A binder for the bacterial plasmid maintenance system killer protein had to cope with a chemically mixed, largely helical surface. Aromatic and aliphatic side chains lay among amides and charged groups, so covering the nonpolar patches also meant taking water away from polar neighbours, a cost usually repaid only by new hydrogen bonds or ion pairs.

Target sequence: MRLEFAKAELRSLWEVEKFRIKGLDPEAVTAYRKKVNLLQAASSEVELRNFRALNLEKLKGDRQGQYSIRLTRKWRLILQFKTDHEGRVVVVLELCDYH

Starting nanobody: EVQLVESGGGLVQPGRSLTLSCAASGSISSSRLSGWYRQAPGKQRELVAAIFGGFPMYADSVKGRFTISRDNAKNSIYLQMNSLRPEDTALYYCARQASSGTSDFYWGQGTQVTVSS

Structure prediction before any mutation:
Amino acid sequence: MRLEFAKAELRSLWEVEKFRIKGLDPEAVTAYRKKVNLLQAASSEVELRNFRALNLEKLKGDRQGQYSIRLTRKWRLILQFKTDHEGRVVVVLELCDYH
Amino acid sequence: EVQLVESGGGLVQPGRSLTLSCAASGSISSSRLSGWYRQAPGKQRELVAAIFGGFPMYADSVKGRFTISRDNAKNSIYLQMNSLRPEDTALYYCARQASSGTSDFYWGQGTQVTVSS
Repeated sequence: MRLEFAKAELRSLWEVEKFRIKGLDPEAVTAYRKKVNLLQAASSEVELRNFRALNLEKLKGDRQGQYSIRLTRKWRLILQFKTDHEGRVVVVLELCDYH
Repeated sequence: EVQLVESGGGLVQPGRSLTLSCAASGSISSSRLSGWYRQAPGKQRELVAAIFGGFPMYADSVKGRFTISRDNAKNSIYLQMNSLRPEDTALYYCARQASSGTSDFYWGQGTQVTVSS
């Protein structure tokens, strides 16, 4: 899928090897890059369901229409899927701390 | 600019094993995603396995049966396929991310795997 990023820092974390975000441990950075690359490599969210380790979940309530994947025990990545004239797009919305 | 050549496909009986190889013309970096895709007749190409930073990821349909690996010294990516089933019959493609943080991929020509009694 084509990638879109809701925030410039999320794009930079994926594109720039030495880029870091405050409070995001190295394990979470590695997981982020690995799993964002997998989002790109897959053709749709239907195919992502074939990768159970992602723990792709449809969100409810205030996040209705959004999805999450698990990065680490502490971190999720919030996603949205859409279709445009060029095909399926995954929007990387935010990193979410579980607490 | 990077060429990928798959090999190791063939006709095998159910329950048998095959090893697919993908030779790259340039160095393979752990900072880039490498993967195996397959396409059965009349179906869309699907991602089977990927590896990034030494960490493999598998589609559920092949997890526990297939193993992806990378050998940087040989510029090669492998797919060990065990316990093959008729539904694994497909043209298998090697793919590699062209650069870090890009949607561009290099693709091989594909190698045919046929699982039939």

All structures and binding outcomes described here were computed, and none came from an experiment. Residues are numbered sequentially along each chain, not by an antibody scheme. Each step mutated the baseline, meaning the best design up to that point.

## Step 1: G54K

The first mutation put a lysine in place of the binder's Gly54, a CDR2 residue with no persistent target contact. Predicted binding was essentially unchanged, and the starting design remained the baseline. The lysine found no lasting partner either, which probably explained why its length and charge mattered so little.

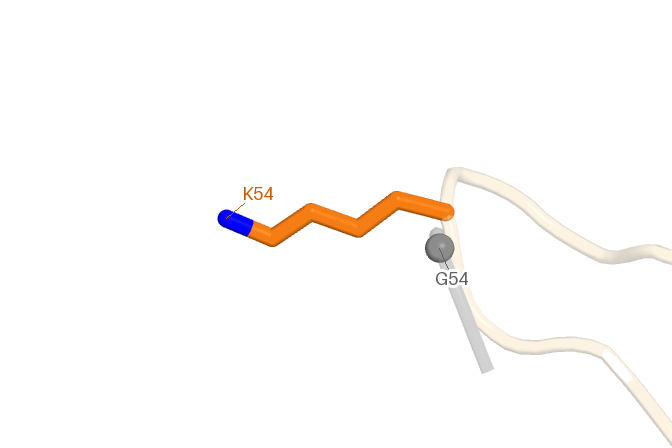
G54K, with the old residue in gray and the new in orange; target residues, blue in the close-ups, were too distant to be drawn here. Dashes in these pictures mark polar contacts in a single prediction; the text goes by what most predictions agree on, which may be fewer bonds.

## Step 2: M57V

Met57 in CDR2, which rested against the target's Lys34 and Leu38, was shortened to valine. Predicted affinity increased, and M57V entered the baseline.

Valine kept both contacts, but the pose shifted. The binder's Phe52 left the target's Arg33 and Lys34 for Trp14, and its backbone formed a hydrogen bond to Asn37. The binder's Leu33 reached target Gln40, while framework Leu47 lost its packing against target Phe51. The compact, branched side chain may have let CDR2 settle more favorably against the helix.

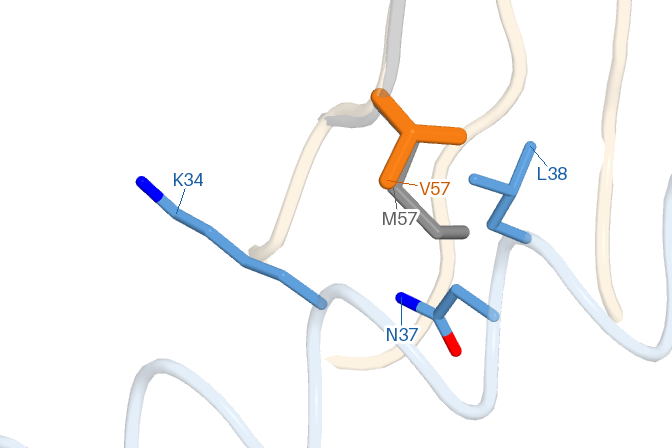
M57V beside target Lys34, Asn37 and Leu38, with the old binder laid onto the new pose.

## Step 3: A59W/G101E

Ala59 in CDR2, packed against the target's Phe51, became tryptophan, and Gly101 in CDR3, which grazed target Arg2, became glutamate. The pair was predicted to weaken binding and was dropped.

Trp59 spread across the target's Glu47, Asn50 and Phe51, whereas Glu101 made no salt bridge and stayed at the fringe of Arg2. The large ring may have covered polar groups without compensating them, although neither mutation was tested alone.

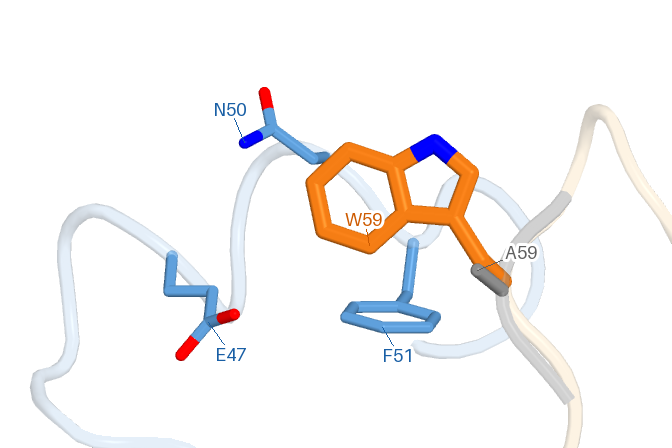
A59W with target Glu47, Asn50 and Phe51.

## Step 4: L33Y/F55Y

Tyrosine replaced two binder residues. Leu33 in CDR1 had lain against the target's Asn37, Gln40 and Ala41. Phe55 in CDR2 had covered target Thr30, Arg33 and Lys34, with its backbone hydrogen-bonded to Asn37. The variant was far inferior by the score and was discarded.

No reliable pose emerged, so new contacts could not be assigned. Crowding by a ring in leucine's place, or an unsatisfied hydroxyl at either position, remained conjecture.

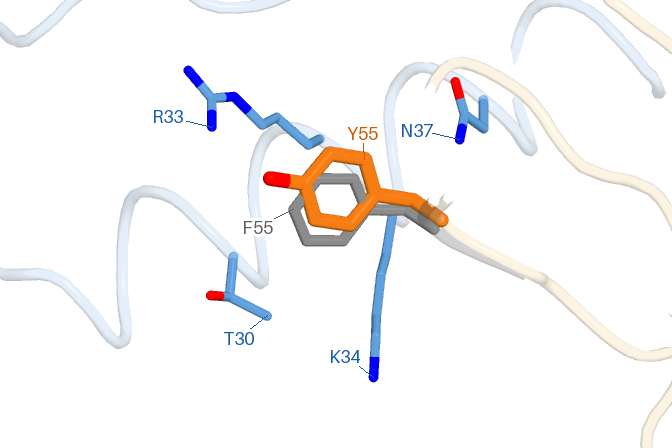
F55Y near target Thr30, Arg33, Lys34 and Asn37, with the variant laid onto the earlier design's pose.

## Step 5: F55M

The binder's Phe55 was next changed alone, exchanging the ring that covered target Thr30, Arg33 and Lys34 for a flexible methionine. Predicted affinity decreased sharply, so phenylalanine stayed.

Met55 still touched Thr30 and Lys34 but lost Arg33 and the backbone hydrogen bond to Asn37. The binder's Phe52 also lost its bond to Asn37 and its contact with Trp14, and Leu33 parted from target Gln40. Hydrophobicity alone was apparently insufficient to hold the loop in its hydrogen-bonded arrangement.

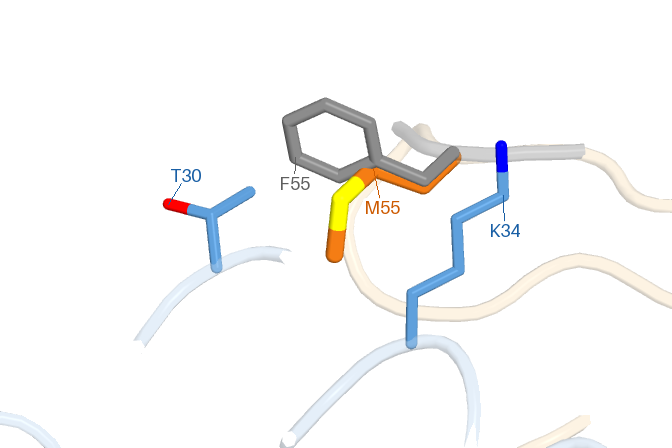
F55M with target Thr30 and Lys34, the old binder superimposed on the new pose.

## Step 6: V57P/Y58N

In CDR2, proline replaced Val57, which contacted the target's Lys34 and Leu38, and asparagine replaced Tyr58, which only brushed target Phe51. The result was expected to be a much weaker binder and was not kept.

The pose moved, leaving Pro57 on Leu38 alone and Asn58 marginally near Phe51. The binder's Leu47 and Phe105 gained packing on target Phe51 and Gln40, respectively, but Leu33 lost Gln40, and Phe52 lost Trp14 and its backbone bond to Asn37. Proline, which restricts the backbone and lacks an amide hydrogen, may have distorted the strand, though removing the tyrosine could also have contributed.

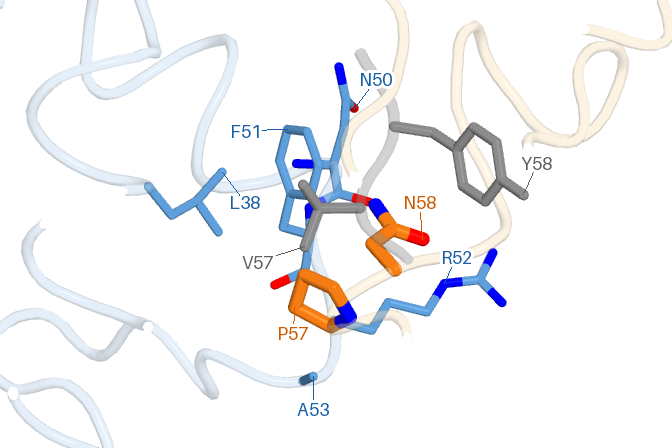
V57P/Y58N near target Leu38, Asn50, Phe51 and Arg52, with the old binder laid onto the new pose.

## Step 7: F52Y/F55N

The binder's Phe52, lying against target Trp14, Glu15 and Asn37, became tyrosine, while Phe55, over target Thr30, Arg33 and Lys34, became asparagine. Predicted binding stayed about level, and the baseline stood.

Tyr52 retained Trp14 and Asn37, and Asn55 packed only against Lys34, yet both kept their backbone hydrogen bonds to Asn37. Set beside F55M, this suggested that preserving those bonds mattered more than having a ring at position 55, although Tyr52 might have offset a loss.

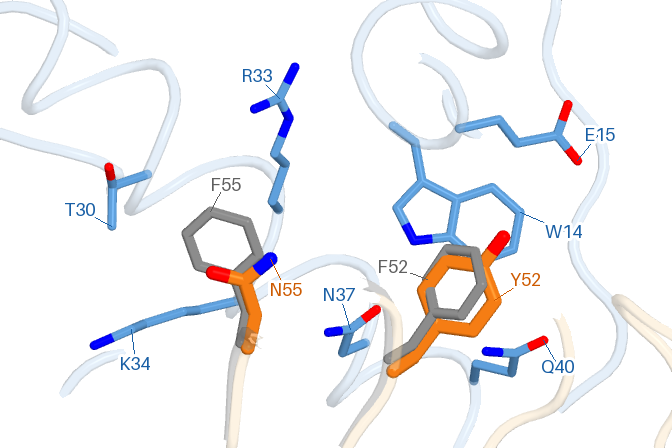
F52Y/F55N among target Trp14, Glu15, Thr30, Arg33, Lys34 and Asn37.

## Step 8: G101S

Serine was substituted for Gly101 in CDR3, at the edge of the target's Arg2. There was no appreciable change in predicted affinity, and glycine was retained. Serine was just as loosely associated with Arg2, as might be expected at a peripheral position. A new contact between framework Asp60 and target Phe51 brought no evident benefit.

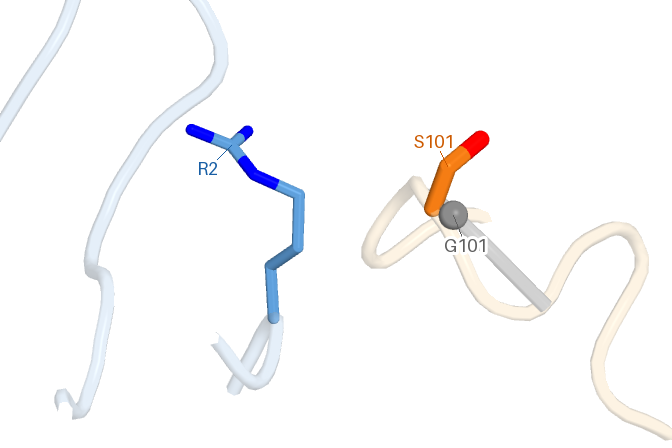
G101S beside target Arg2.

## Step 9: A50S/Y58A

Two CDR2 residues with only glancing contacts were mutated: Ala50, near the target's Ala41, to serine, and Tyr58, near its Phe51, to alanine. Predicted binding was greatly reduced, and both mutations were set aside.

The new residues touched the target as faintly as the old. Elsewhere, the binder's Phe52 and Phe55 both lost their backbone bonds to Asn37, while Asp60 gained packing on target Asn50 and a salt bridge to Arg52. One or both original residues probably supported the shape of CDR2 from within the nanobody.

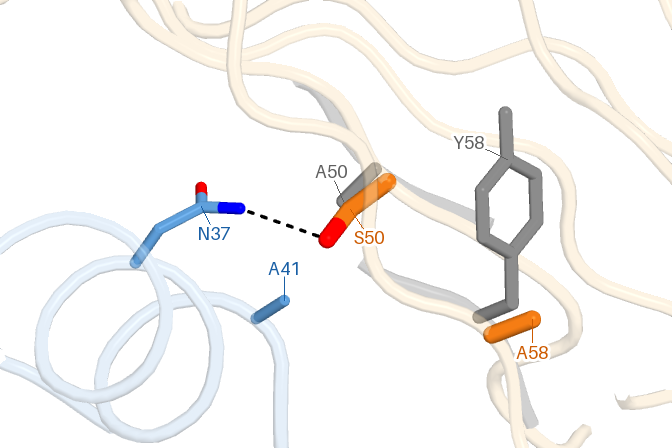
A50S/Y58A with target Asn37 and Ala41.

## Step 10: F105L

Phe105 in CDR3, which in the baseline only skimmed the target's Gln40, became leucine. This variant was inferior by the score and went no further. Leu105 had no stable contact with the target, but so small a difference at the interface did not readily explain the decline.

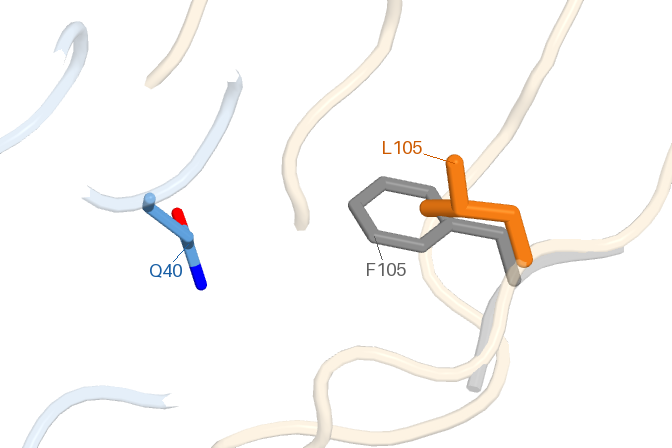
F105L near target Gln40.

## Step 11: G53R

Arginine replaced Gly53, a CDR2 residue without a regular partner on the target. Predicted affinity was about the same, so the mutation was not adopted. Arg53 formed a hydrogen bond to the backbone of target Glu15, but the gain may have been cancelled by the cost of ordering and partly desolvating a long, charged side chain.

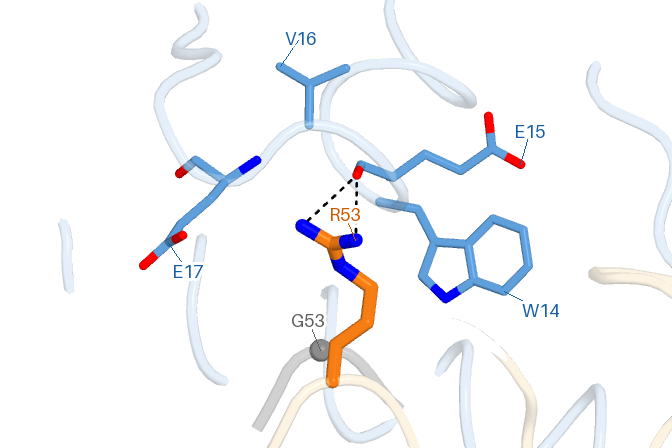
G53R alongside target Trp14, Glu15, Val16 and Glu17.

## Step 12: F52H/Q97R

Histidine replaced the binder's Phe52, which contacted target Trp14, Glu15 and Asn37, and arginine replaced Gln97 in CDR3, by then only lightly touching target Gln40. Together they were predicted to strengthen binding, and both joined M57V in the baseline.

His52 kept the packing on Trp14 and Asn37 and the backbone bond to Asn37, and added side-chain hydrogen bonds to both residues. Arg97 lay against Gln40 and bonded to its backbone. The binder's Leu47 also regained target Phe51, and Ser103 bonded to the backbone of target Glu86. Both new side chains combined packing with polar bonding, which plausibly suited this mixed surface, but their contributions could not be separated.

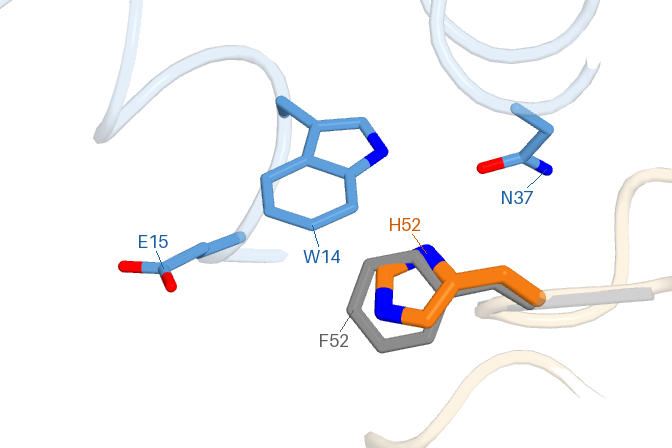
F52H with target Trp14, Glu15 and Asn37.

## Step 13: I51H

The binder's Ile51, in CDR2 but without sustained target contact, became histidine. A large decrease in predicted affinity followed, and isoleucine was kept. His51 did not engage the target either, so the contacts offered no explanation. A polar ring may have fitted poorly into the nanobody's own packing beneath the loop.

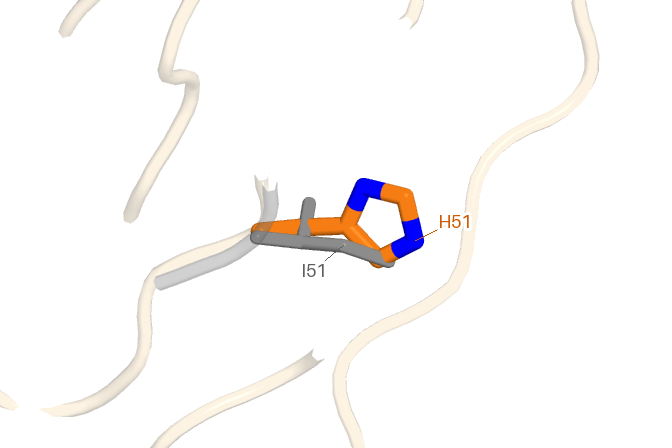
I51H, with no target residue near enough to be drawn.

## Step 14: I51L/G101N

The same Ile51 was changed to leucine, while the binder's Gly101, on the margins of target Arg2 and Glu86, became asparagine. The variant was comparable by the score, leaving the baseline as it was.

Leu51 made no steady target contact, and Asn101 merely grazed the target's Arg2 and Arg11. The contrast with histidine suggested that position 51 needed aliphatic character more than an exact shape.

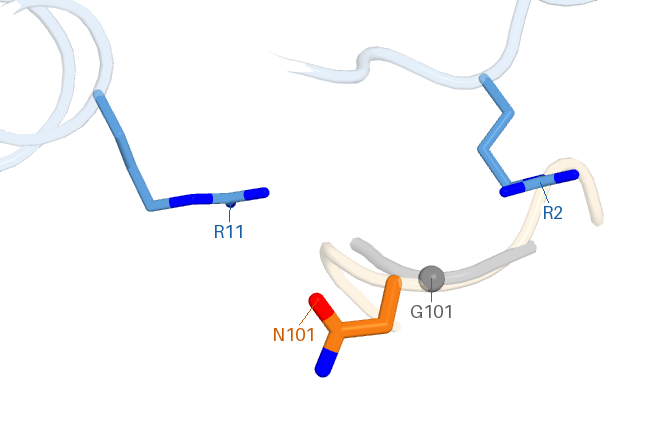
G101N near target Arg2 and Arg11.

## Step 15: R97Y

The binder's Arg97, which packed against target Gln40 and hydrogen-bonded to its backbone, was exchanged for tyrosine. Predicted binding improved, and Tyr97 was carried forward.

Tyrosine kept the packing without the hydrogen bond, so that bond was evidently dispensable. A rigid, neutral ring may have covered Gln40 at a lower cost in desolvation and lost mobility than arginine did.

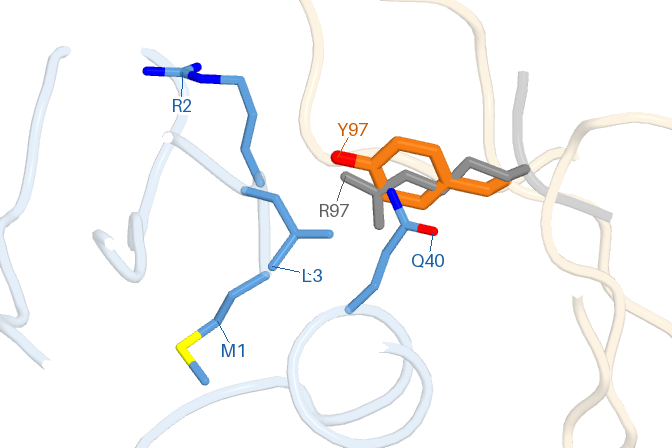
R97Y with target Met1, Arg2, Leu3 and Gln40.

## Step 16: H52M/V57M

Methionine replaced both the binder's His52, which lay on target Trp14 and Asn37, and Val57, which lay on target Lys34 and Leu38. The combination was predicted to weaken binding severely and was rejected.

In a shifted pose, Met52 touched Lys34 and Asn37 but not Trp14, and Met57 touched only Leu38. Both CDR2 backbone bonds to Asn37 disappeared, as did the contacts of binder Phe55 with Arg33 and Leu33 with Gln40. Framework Asp60 gained a backbone hydrogen bond with target Asn50 and a salt bridge to Arg52. Reversing M57V probably contributed to the decline, although the share due to H52M was unknown.

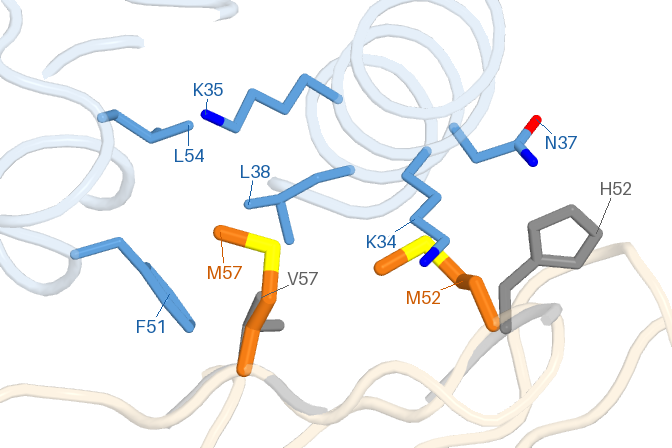
H52M/V57M near target Lys34, Asn37, Leu38 and Phe51, with the old binder laid onto the new pose.

## The resulting design and its interface

The best design was that of step 15, which differed from the start by F52H/M57V/Q97Y. It was expected to be a much stronger binder than the starting nanobody, and its interface was modelled with confidence.

Final sequence: EVQLVESGGGLVQPGRSLTLSCAASGSISSSRLSGWYRQAPGKQRELVAAIHGGFPVYADSVKGRFTISRDNAKNSIYLQMNSLRPEDTALYYCARYASSGTSDFYWGQGTQVTVSS

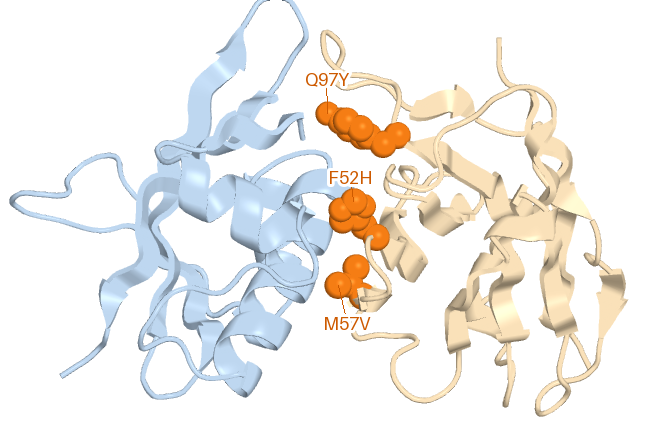
The final complex, with the target in pale blue, the binder in pale orange and the side chains that differ from the start as orange spheres.

The predictions favored a CDR2 loop whose backbone hydrogen-bonded to the target's Asn37 from binder positions 52 and 55. They favored a ring at 52 against target Trp14, histidine in the best design, and a compact valine at 57 against Lys34 and Leu38. Phenylalanine at 55 covered target Thr30, Arg33 and Lys34, though asparagine was tolerated there alongside Tyr52. In CDR3, tyrosine was preferred at 97, against target Gln40, and phenylalanine over leucine at 105.

Unchanged binder residues completed the interface. Leu33, Tyr37 and Leu47 gathered around target Ala41, with Leu47 also reaching Glu47 and Phe51, while Asp60 and Ser103 bonded to the target backbone at Arg52 and Glu86, respectively.

The predictions disfavored methionine at binder position 55 and histidine in place of an aliphatic residue at 51. They also disfavored the pairs L33Y/F55Y, A59W/G101E and H52M/V57M, and both pairs that removed Tyr58. Positive charge at 53 or 54 and small polar residues at 101 offered no predicted gain, and extra contacts through Asp60 never made up for a CDR2 loop that had lost its hydrogen bonds to Asn37.